Biochemist: What surface does this minibinder cover on the ethanolamine utilization protein EutP from Eubacteriales? Here are the sequences.

Target: MRTKRIMVIGAGGSGKTTLAHALNGDHSPVKRTPCLVYGARTIDAPAAYLESPWMVQHLIAEAQNASYVLMLVDQTKTREVYSPGFALAFRAPVIGVITKAGKSREQLERCEKELLKAGVQPPFYRVVFPSGEGLDELERRLNSY

Starting binder: MSELIRRLREIKREIKEGSSSPRELRRLARKFHRELRKYVRDNNSDSSDIEYAIDYAKDLIDMDDDTLRDKGSSFRNFLRSFIQYLERQ

In silico complex, binder last:
């Protein structure tokens, strides 16, 4: 059996593909697809899977074989993506990742509140691209087993 | 709709998790695509969920054998979830 991959989920434009590439060390082009995309370390889930109940069910079933689920929240957006308790459906550990982290404490707290309501436990990891700020700390968490 | 569901169930049953070859999976994906396109044509459907499933099937058809080889379980799971959705419409 192959090493379990890390599933990456988030709304369109939240930085999913950028994060997946960083984790994979992969620069290969990734075509747009309605299917899950398997990289060396990651499973990148199309944002559409978060948009309807039957697709969420499919996503949860696929996550049964993930080592972690990375739930991304974009700090520049105020619209909530995840319903309350969403993370509790996953058997794998869910790690909250706040992307496009900026200066606004209010927006940061809003992201943290959404993750908490979704059932994700702290600590939350703040990552900024293209600089890669925060990525080393996330990597240490993913490698701690 | 009941005819589509019946045919999709047949496709799902033919997927042997872990043992279906890429050739067989591609054949079943073509069948899935044909059934969805037929339904859209016959009913003038504009369902975004059905269009997404069409794109899903098309992507499986276009995958190389190495990528497709491991998709049996995922394809079967997708069909199960999609069929359940259709049953509740």
């Amino acid at each position: 059996m192959r090493t379990k991959r890390i599933m990456v989920i988030g709304a369109g434009g939240s930085g999913k593909t950028t994060l997946a590439h960083a984790l994979n060390g992969d620069h290969s082009p990734v075509k747009r697809t309605p299917c899950l995309v398997y990289g060396a370390r990651t499973i990148d889930a199309p944002a559409a899977y978060l948009e309807s109940p039957w697709m969420v069910q499919h996503l949860i079933a696929e996550a049964q074989n993930a080592s972690y689920v990375l739930m991304l929240v974009d700090q520049t957006k105020t619209r909530e993506v995840y319903s309350p308790g969403f993370a509790l459906a996953f058997r794998a550990p869910v790690i909250g990742v706040i992307t496009k982290a900026g200066k606004s404490r209010e927006q940061l707290e809003r992201c943290e509140k959404e993750l908490l309501k979704a059932g994700v436990q702290p600590p939350f990891y703040r990552v900024v691209f293209p600089s890669g700020e925060g990525l080393d700390e996330l990597e240490r968490r993913l490698n701690s087993y | 709709m009941s005819e589509l569901i019946r045919r999709l169930r047949e496709i799902k049953r033919e997927i042997k998790e872990g043992s279906s070859s890429p050739r067989e999976l591609r054949r079943l994906a073509r069948k899935f695509h044909r059934e969805l396109r037929k339904y859209v044509r016959d009913n003038n459907s504009d369902s975004s969920d059905i269009e997404y499933a069409i794109d899903y099937a098309k992507d499986l058809i276009d995958m190389d054998d190495d990528t497709l080889r491991d998709k049996g379980s995922s394809f079967r799971n997708f069909l199960r979830s999609f069929i359940q959705y259709l049953e509740r419409q």

Structural biologist: It covers a target loop containing P34, C35 and L36, and a neighboring helical surface bearing W54 and H58, using its third and fourth helices. Every structure and binding effect here comes from computation, not experiment.

Biochemist: Binder F78, in helix 4, rests against target W54 and H58. Is predicted binding better after F78Y, or not?

Structural biologist: It's far worse, and no reliable complex emerges. Tyrosine adds only a hydroxyl, so I infer that this spot lacks room or a partner for a polar group.

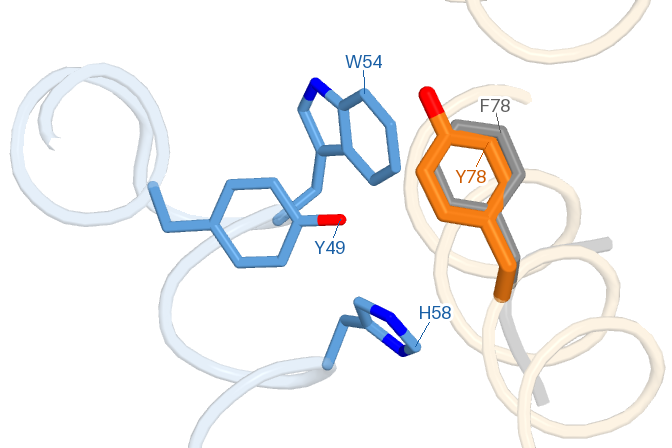
F78Y near target Y49, W54 and H58, with the old side chain gray, the new one orange and target residues blue. Dashes in these pictures mark polar contacts in a single prediction; the description keeps to bonds found in a majority of the models.

Biochemist: Binder D70, in helix 4, has no consistent partner on the target. Could D70Q weaken the interaction?

Structural biologist: Unlikely; it's predicted to stay similar. Glutamine just grazes target R5 and Y38, probably too lightly to matter. The starting design remains the incumbent, the one to beat.

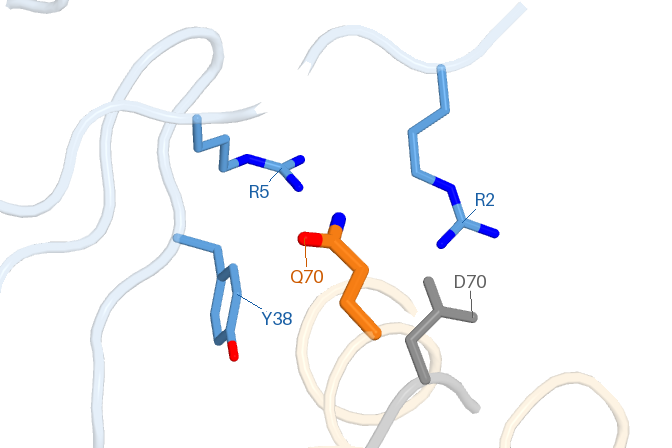
D70Q near target R2, R5 and Y38.

Biochemist: Binder S81, in helix 4, lies against target W54 and H58. Does S81F leave binding intact?

Structural biologist: Yes, and it improves predicted binding. Phenylalanine keeps H58 and trades W54 for target Q57 and A61. The ring probably buries helical surface that serine is too small to cover. This becomes the incumbent.

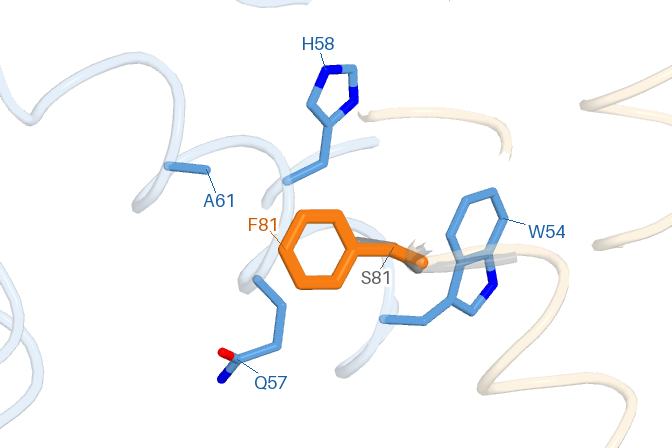
S81F with target W54, Q57, H58 and A61.

Biochemist: Suppose I'm ordering F81N, replacing that ring against target Q57, H58 and A61. Should it bind better or worse than the incumbent?

Structural biologist: Much worse, by prediction, with no dependable binding arrangement. Serine allows a complex, so losing the ring may be only part of it; the polar amide may also be costly to bury. F81 stays.

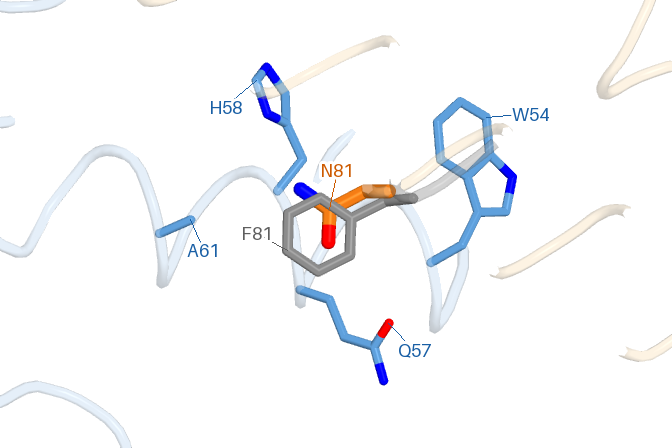
F81N with target W54, Q57, H58 and A61.

Biochemist: Binder K71, in helix 4, hydrogen-bonds to the backbone of target L36. Evaluate K71Q: better binder, worse, or equivalent?

Structural biologist: A far better binder, as modelled. Glutamine keeps that bond and also leans against target Y38. Binder D70 settles against Y38 too, while binder D59 loses contact with target C35. A neutral amide plausibly satisfies the backbone without the cost of burying a charge. Q71 joins the incumbent.

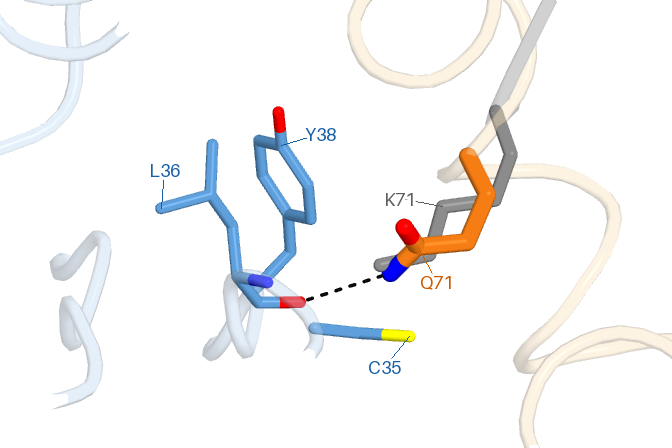
K71Q with target C35, L36 and Y38.

Biochemist: Take Y52F and L60R in helix 3, with D70S and S74V in helix 4. Binder Y52 hydrogen-bonds to the target's P34 backbone and nestles among P34, A48, Y49 and M55. L60 meets target C35. D70 and S74 touch target Y38, and S74's backbone bonds to target H58. Does this set raise, lower or preserve binding?

Structural biologist: It lowers predicted binding sharply, leaving no trustworthy complex. Losing Y52's hydroxyl, putting a charge beside C35 or crowding position 74 could each hurt, but I can't separate the swaps. None is kept.

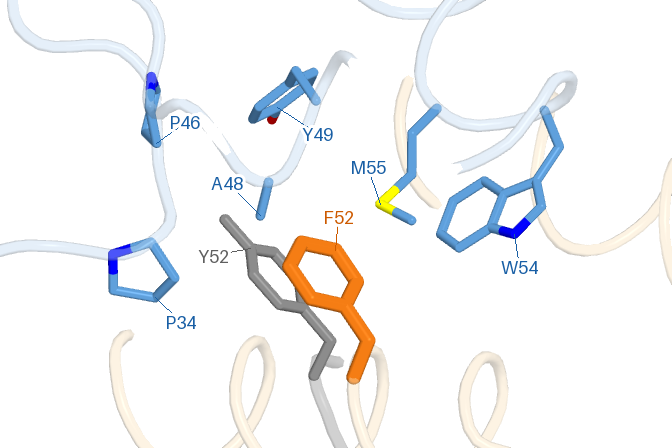
Y52F, one of the combined swaps, with target P34, A48, Y49 and M55.

Biochemist: In helix 3, binder Y56 covers target P34 and C35, while D59 touches P34 and hydrogen-bonds to target T33. In helix 4, T67 has no regular partner and N77 skims target H58 and E62. Is binding better after Y56V, D59A, T67E and N77L together?

Structural biologist: Better, yes, in the prediction. V56 and A59 both touch P34, giving up the C35 and T33 contacts. E67 forms a salt bridge with target K31, and L77 lies against target H58 and A61. Binder D55 also meets P34, while binder Y52 leaves target Y49. The charge pair and added nonpolar cover may outweigh the losses, though no single swap can claim the credit. All four enter the incumbent.

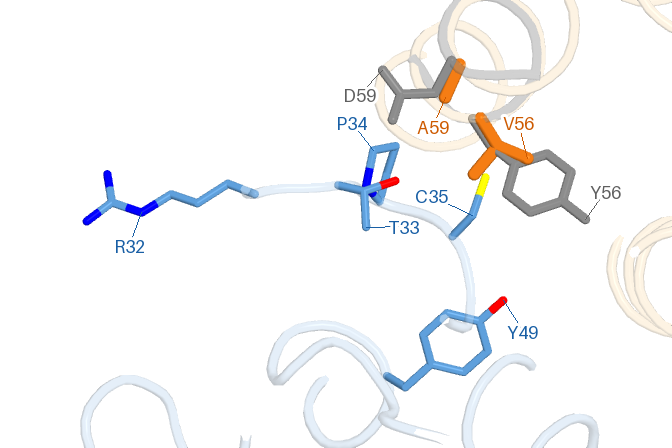
D59A and Y56V with target T33, P34 and C35.

Biochemist: Binder V56 now sits against target P34. Could V56T weaken the interaction?

Structural biologist: Unlikely; the computed binding is similar. Threonine only brushes target P34 and C35. It has nearly valine's shape, and this position probably contributes little. Valine stays.

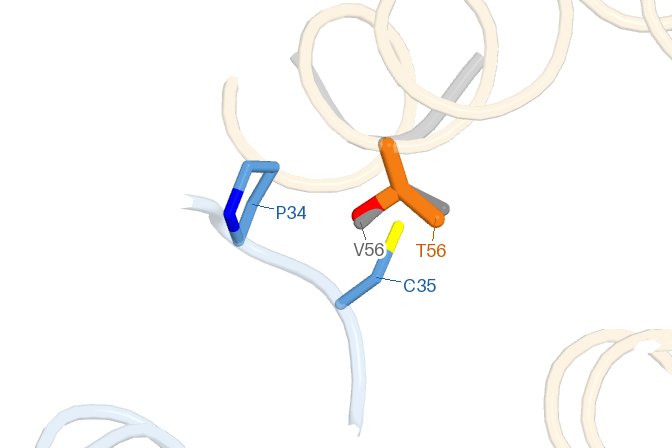
V56T beside target P34 and C35.

Biochemist: Binder S73, in helix 4, makes no lasting contact with the target. Does S73R leave binding intact?

Structural biologist: Yes, predicted binding is essentially untouched. Arginine forms a salt bridge with target E62, but water may compete well enough to cancel the benefit. The swap isn't kept.

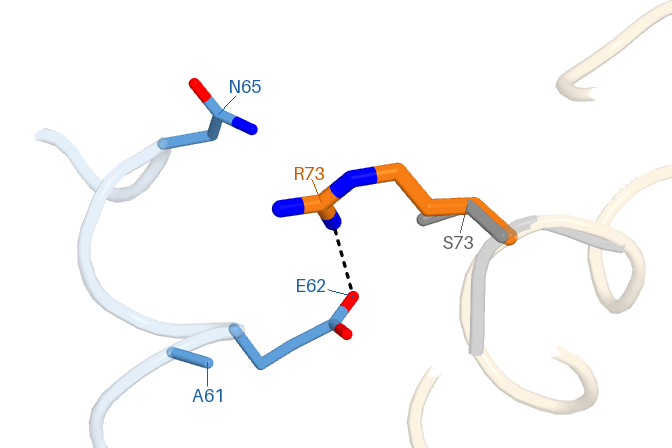
S73R near target A61, E62 and N65.

Biochemist: Would you order a design combining G18A, V56Y, E67D and D70E? Binder G18 is in a loop with no target partner, V56 touches target P34, E67 pairs with target K31, and D70 touches target Y38. Is it better or worse than the incumbent?

Structural biologist: Neither; it's expected to bind about the same. A18 remains uninvolved, and Y56 covers P34 and C35. The shorter D67 loses K31, while the longer E70 keeps Y38 and pairs with target R5. Binder Y52 regains target Y49, and binder D55 loses P34. Gains and losses may cancel, or all be small. The incumbent stands.

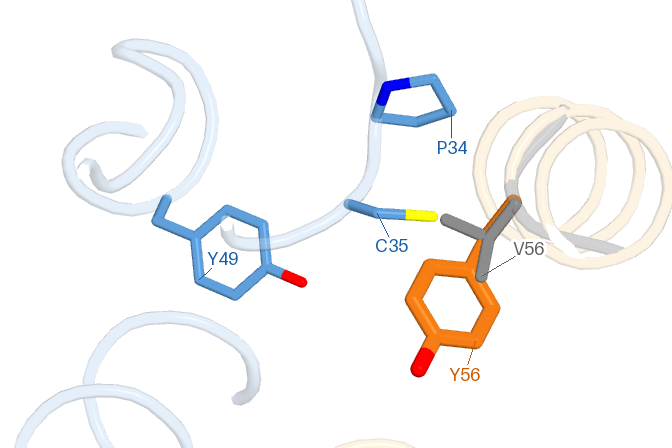
V56Y, one of the combined swaps, with target P34, C35 and Y49.

Biochemist: Binder D55, in helix 3, rests against target P34. How do you rate D55P: better, worse or equivalent?

Structural biologist: A far worse binder in the model. Proline hardly reaches P34, but the previous design loses that contact without penalty. More likely, proline, lacking a backbone NH, distorts the helix that presents binder Y52. D55 stays.

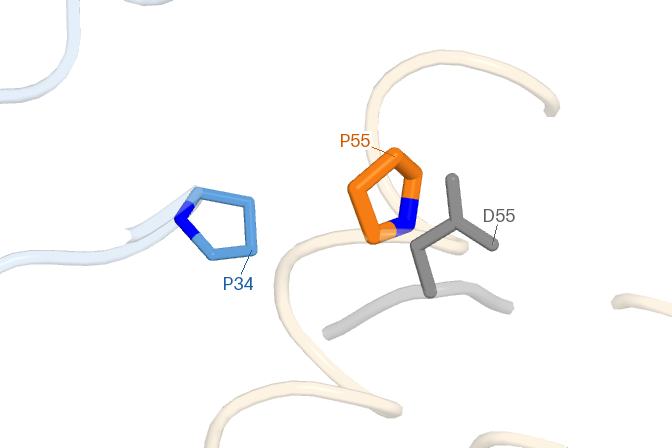
D55P beside target P34.

Biochemist: Binder D70 lies against target Y38. Does D70I raise, lower or preserve binding?

Structural biologist: It preserves predicted binding. Isoleucine touches Y38 as well, so an acid seems unnecessary here, consistent with the glutamine result. The incumbent keeps D70.

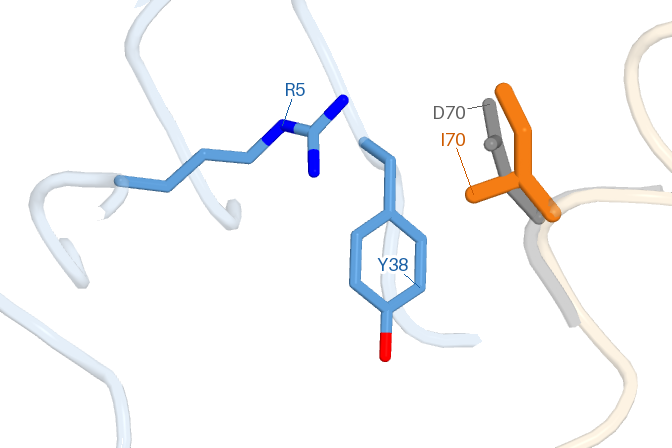
D70I with target R5 and Y38.

Biochemist: Binder R80, in helix 4, doesn't engage the target. Is binding better after R80K?

Structural biologist: Not better; the prediction is unchanged. Lysine finds no partner either, so this probably just exchanges one exposed positive charge for another. R80 stays.

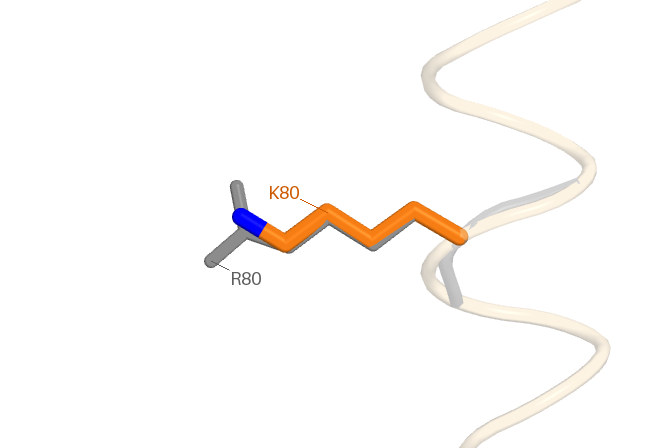
R80K, with no target residue close enough to be drawn.

Biochemist: Back to binder F81, against target Q57, H58 and A61. Could F81H weaken the interaction?

Structural biologist: Yes, it's predicted to weaken it greatly. Histidine keeps Q57 and H58 but misses A61. Binder D49 loses a hydrogen bond to target S52, and binder S74 leaves target Y38, although binder Y52 regains target Y49. Together with asparagine, this suggests the patch favors a large nonpolar group, and a smaller polar ring won't substitute. F81 stays.

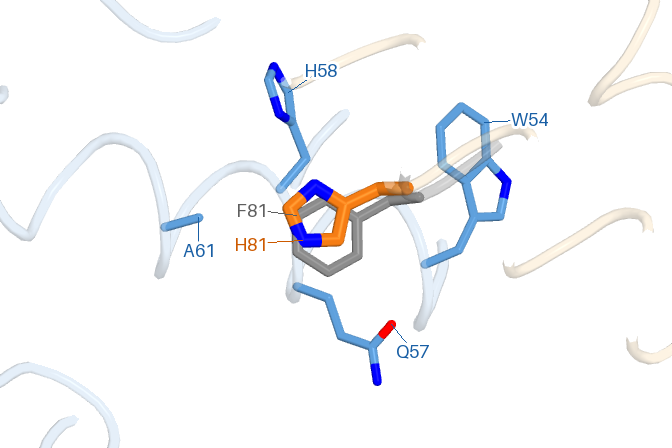
F81H with target W54, Q57, H58 and A61.

Biochemist: Binder L60, in helix 3, contacts target C35. Does binding survive L60I?

Structural biologist: Yes, essentially untouched in the model. Isoleucine makes only glancing contact with C35, while binder D70 gains a salt bridge to target R5 and binder S74 a hydrogen bond to target Y38. These may offset the looser fit. Leucine is retained.

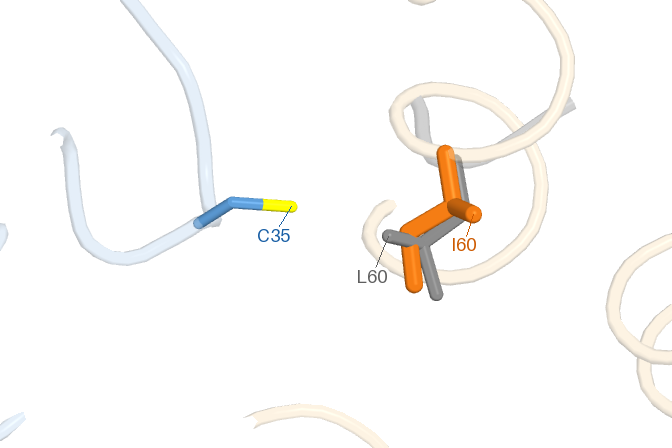
L60I beside target C35.

Biochemist: Binder Y85, in helix 4, lies against target W54. If I order Y85V, should I expect better or worse binding than the incumbent's?

Structural biologist: Worse; predicted binding drops steeply, and no convincing complex forms. Valine is probably too short to cover the tryptophan, and it is less comfortable in a helix. Y85 stays.

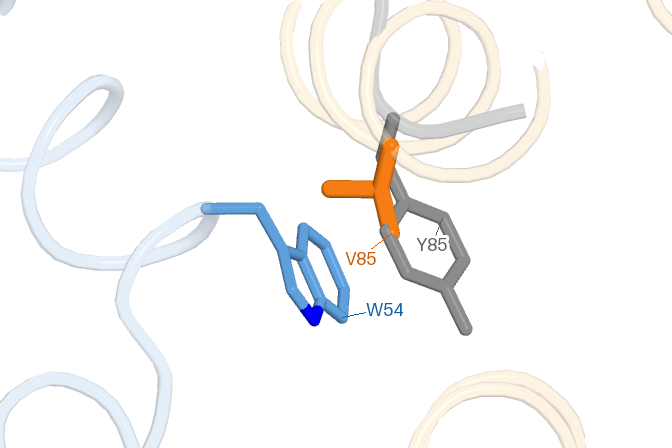
Y85V beside target W54.

Biochemist: Binder S74 touches target Y38, and its backbone hydrogen-bonds to target H58. Evaluate S74D against the incumbent.

Structural biologist: A much worse binder, by prediction. Aspartate touches target L36 and hydrogen-bonds to H58, but loses Y38 and brings its negative charge close to target E62. Repulsion and partial burial of that charge are the likely costs. Serine stays.

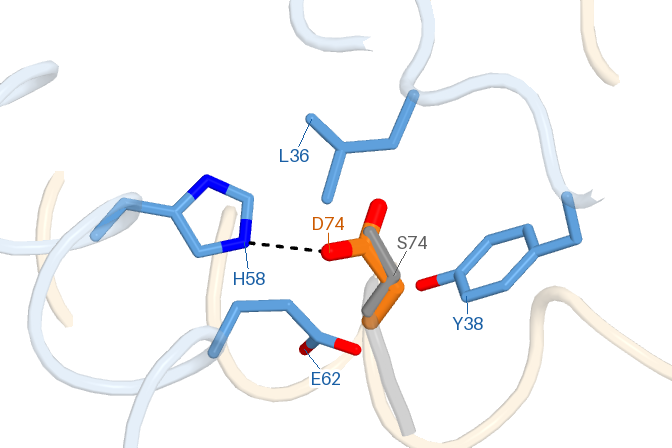
S74D with target L36, Y38, H58 and E62.

Biochemist: Consider binder Y85 again, against target W54. Does Y85F raise, lower or preserve binding?

Structural biologist: It preserves computed binding. Phenylalanine still lies against W54. Set beside valine, this suggests the ring matters and the hydroxyl is dispensable. The incumbent keeps tyrosine.

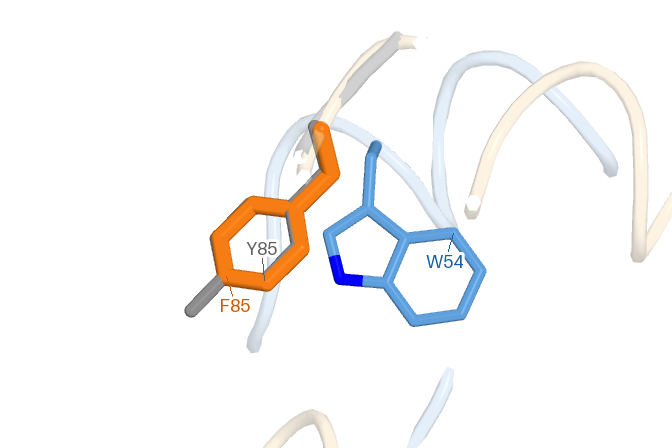
Y85F beside target W54.

Biochemist: Which design comes out best overall?

Structural biologist: The one carrying Y56V, D59A, T67E, K71Q, N77L and S81F. It's predicted to bind far better than the start, with a confidently modelled interface.

Best design: MSELIRRLREIKREIKEGSSSPRELRRLARKFHRELRKYVRDNNSDSSDIEYAIDVAKALIDMDDDELRDQGSSFRLFLRFFIQYLERQ

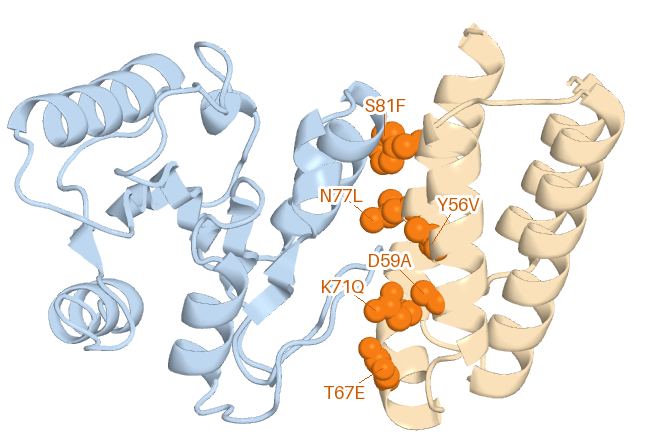
The whole final complex, with the target pale blue, the binder pale orange and side chains that differ from the start as orange spheres.

Biochemist: So what does this target want from a binder?

Structural biologist: The predictions favor aromatic cover around target W54 and H58: phenylalanine at binder positions 78 and 81, and tyrosine or phenylalanine at 85. Along the target loop, they favor neutral glutamine at 71, bonding to the L36 backbone and touching Y38. Serine suits 74, and leucine or isoleucine suits 60.

The best model also has binder D49 and F82 against target W54, and binder Y52 bonded to the target's P34 backbone, though none is tested alone. A59, E67 and L77 are supported only as part of a group. Positions 56, 70, 73 and 80 tolerate the alternatives tried, and extra salt bridges to target R5 or E62 bring no evident gain.

The predictions argue against a hydroxyl on the ring at 78, asparagine or histidine at 81, a short side chain like valine at 85, an acid at 74 near target E62, and proline at 55 within helix 3.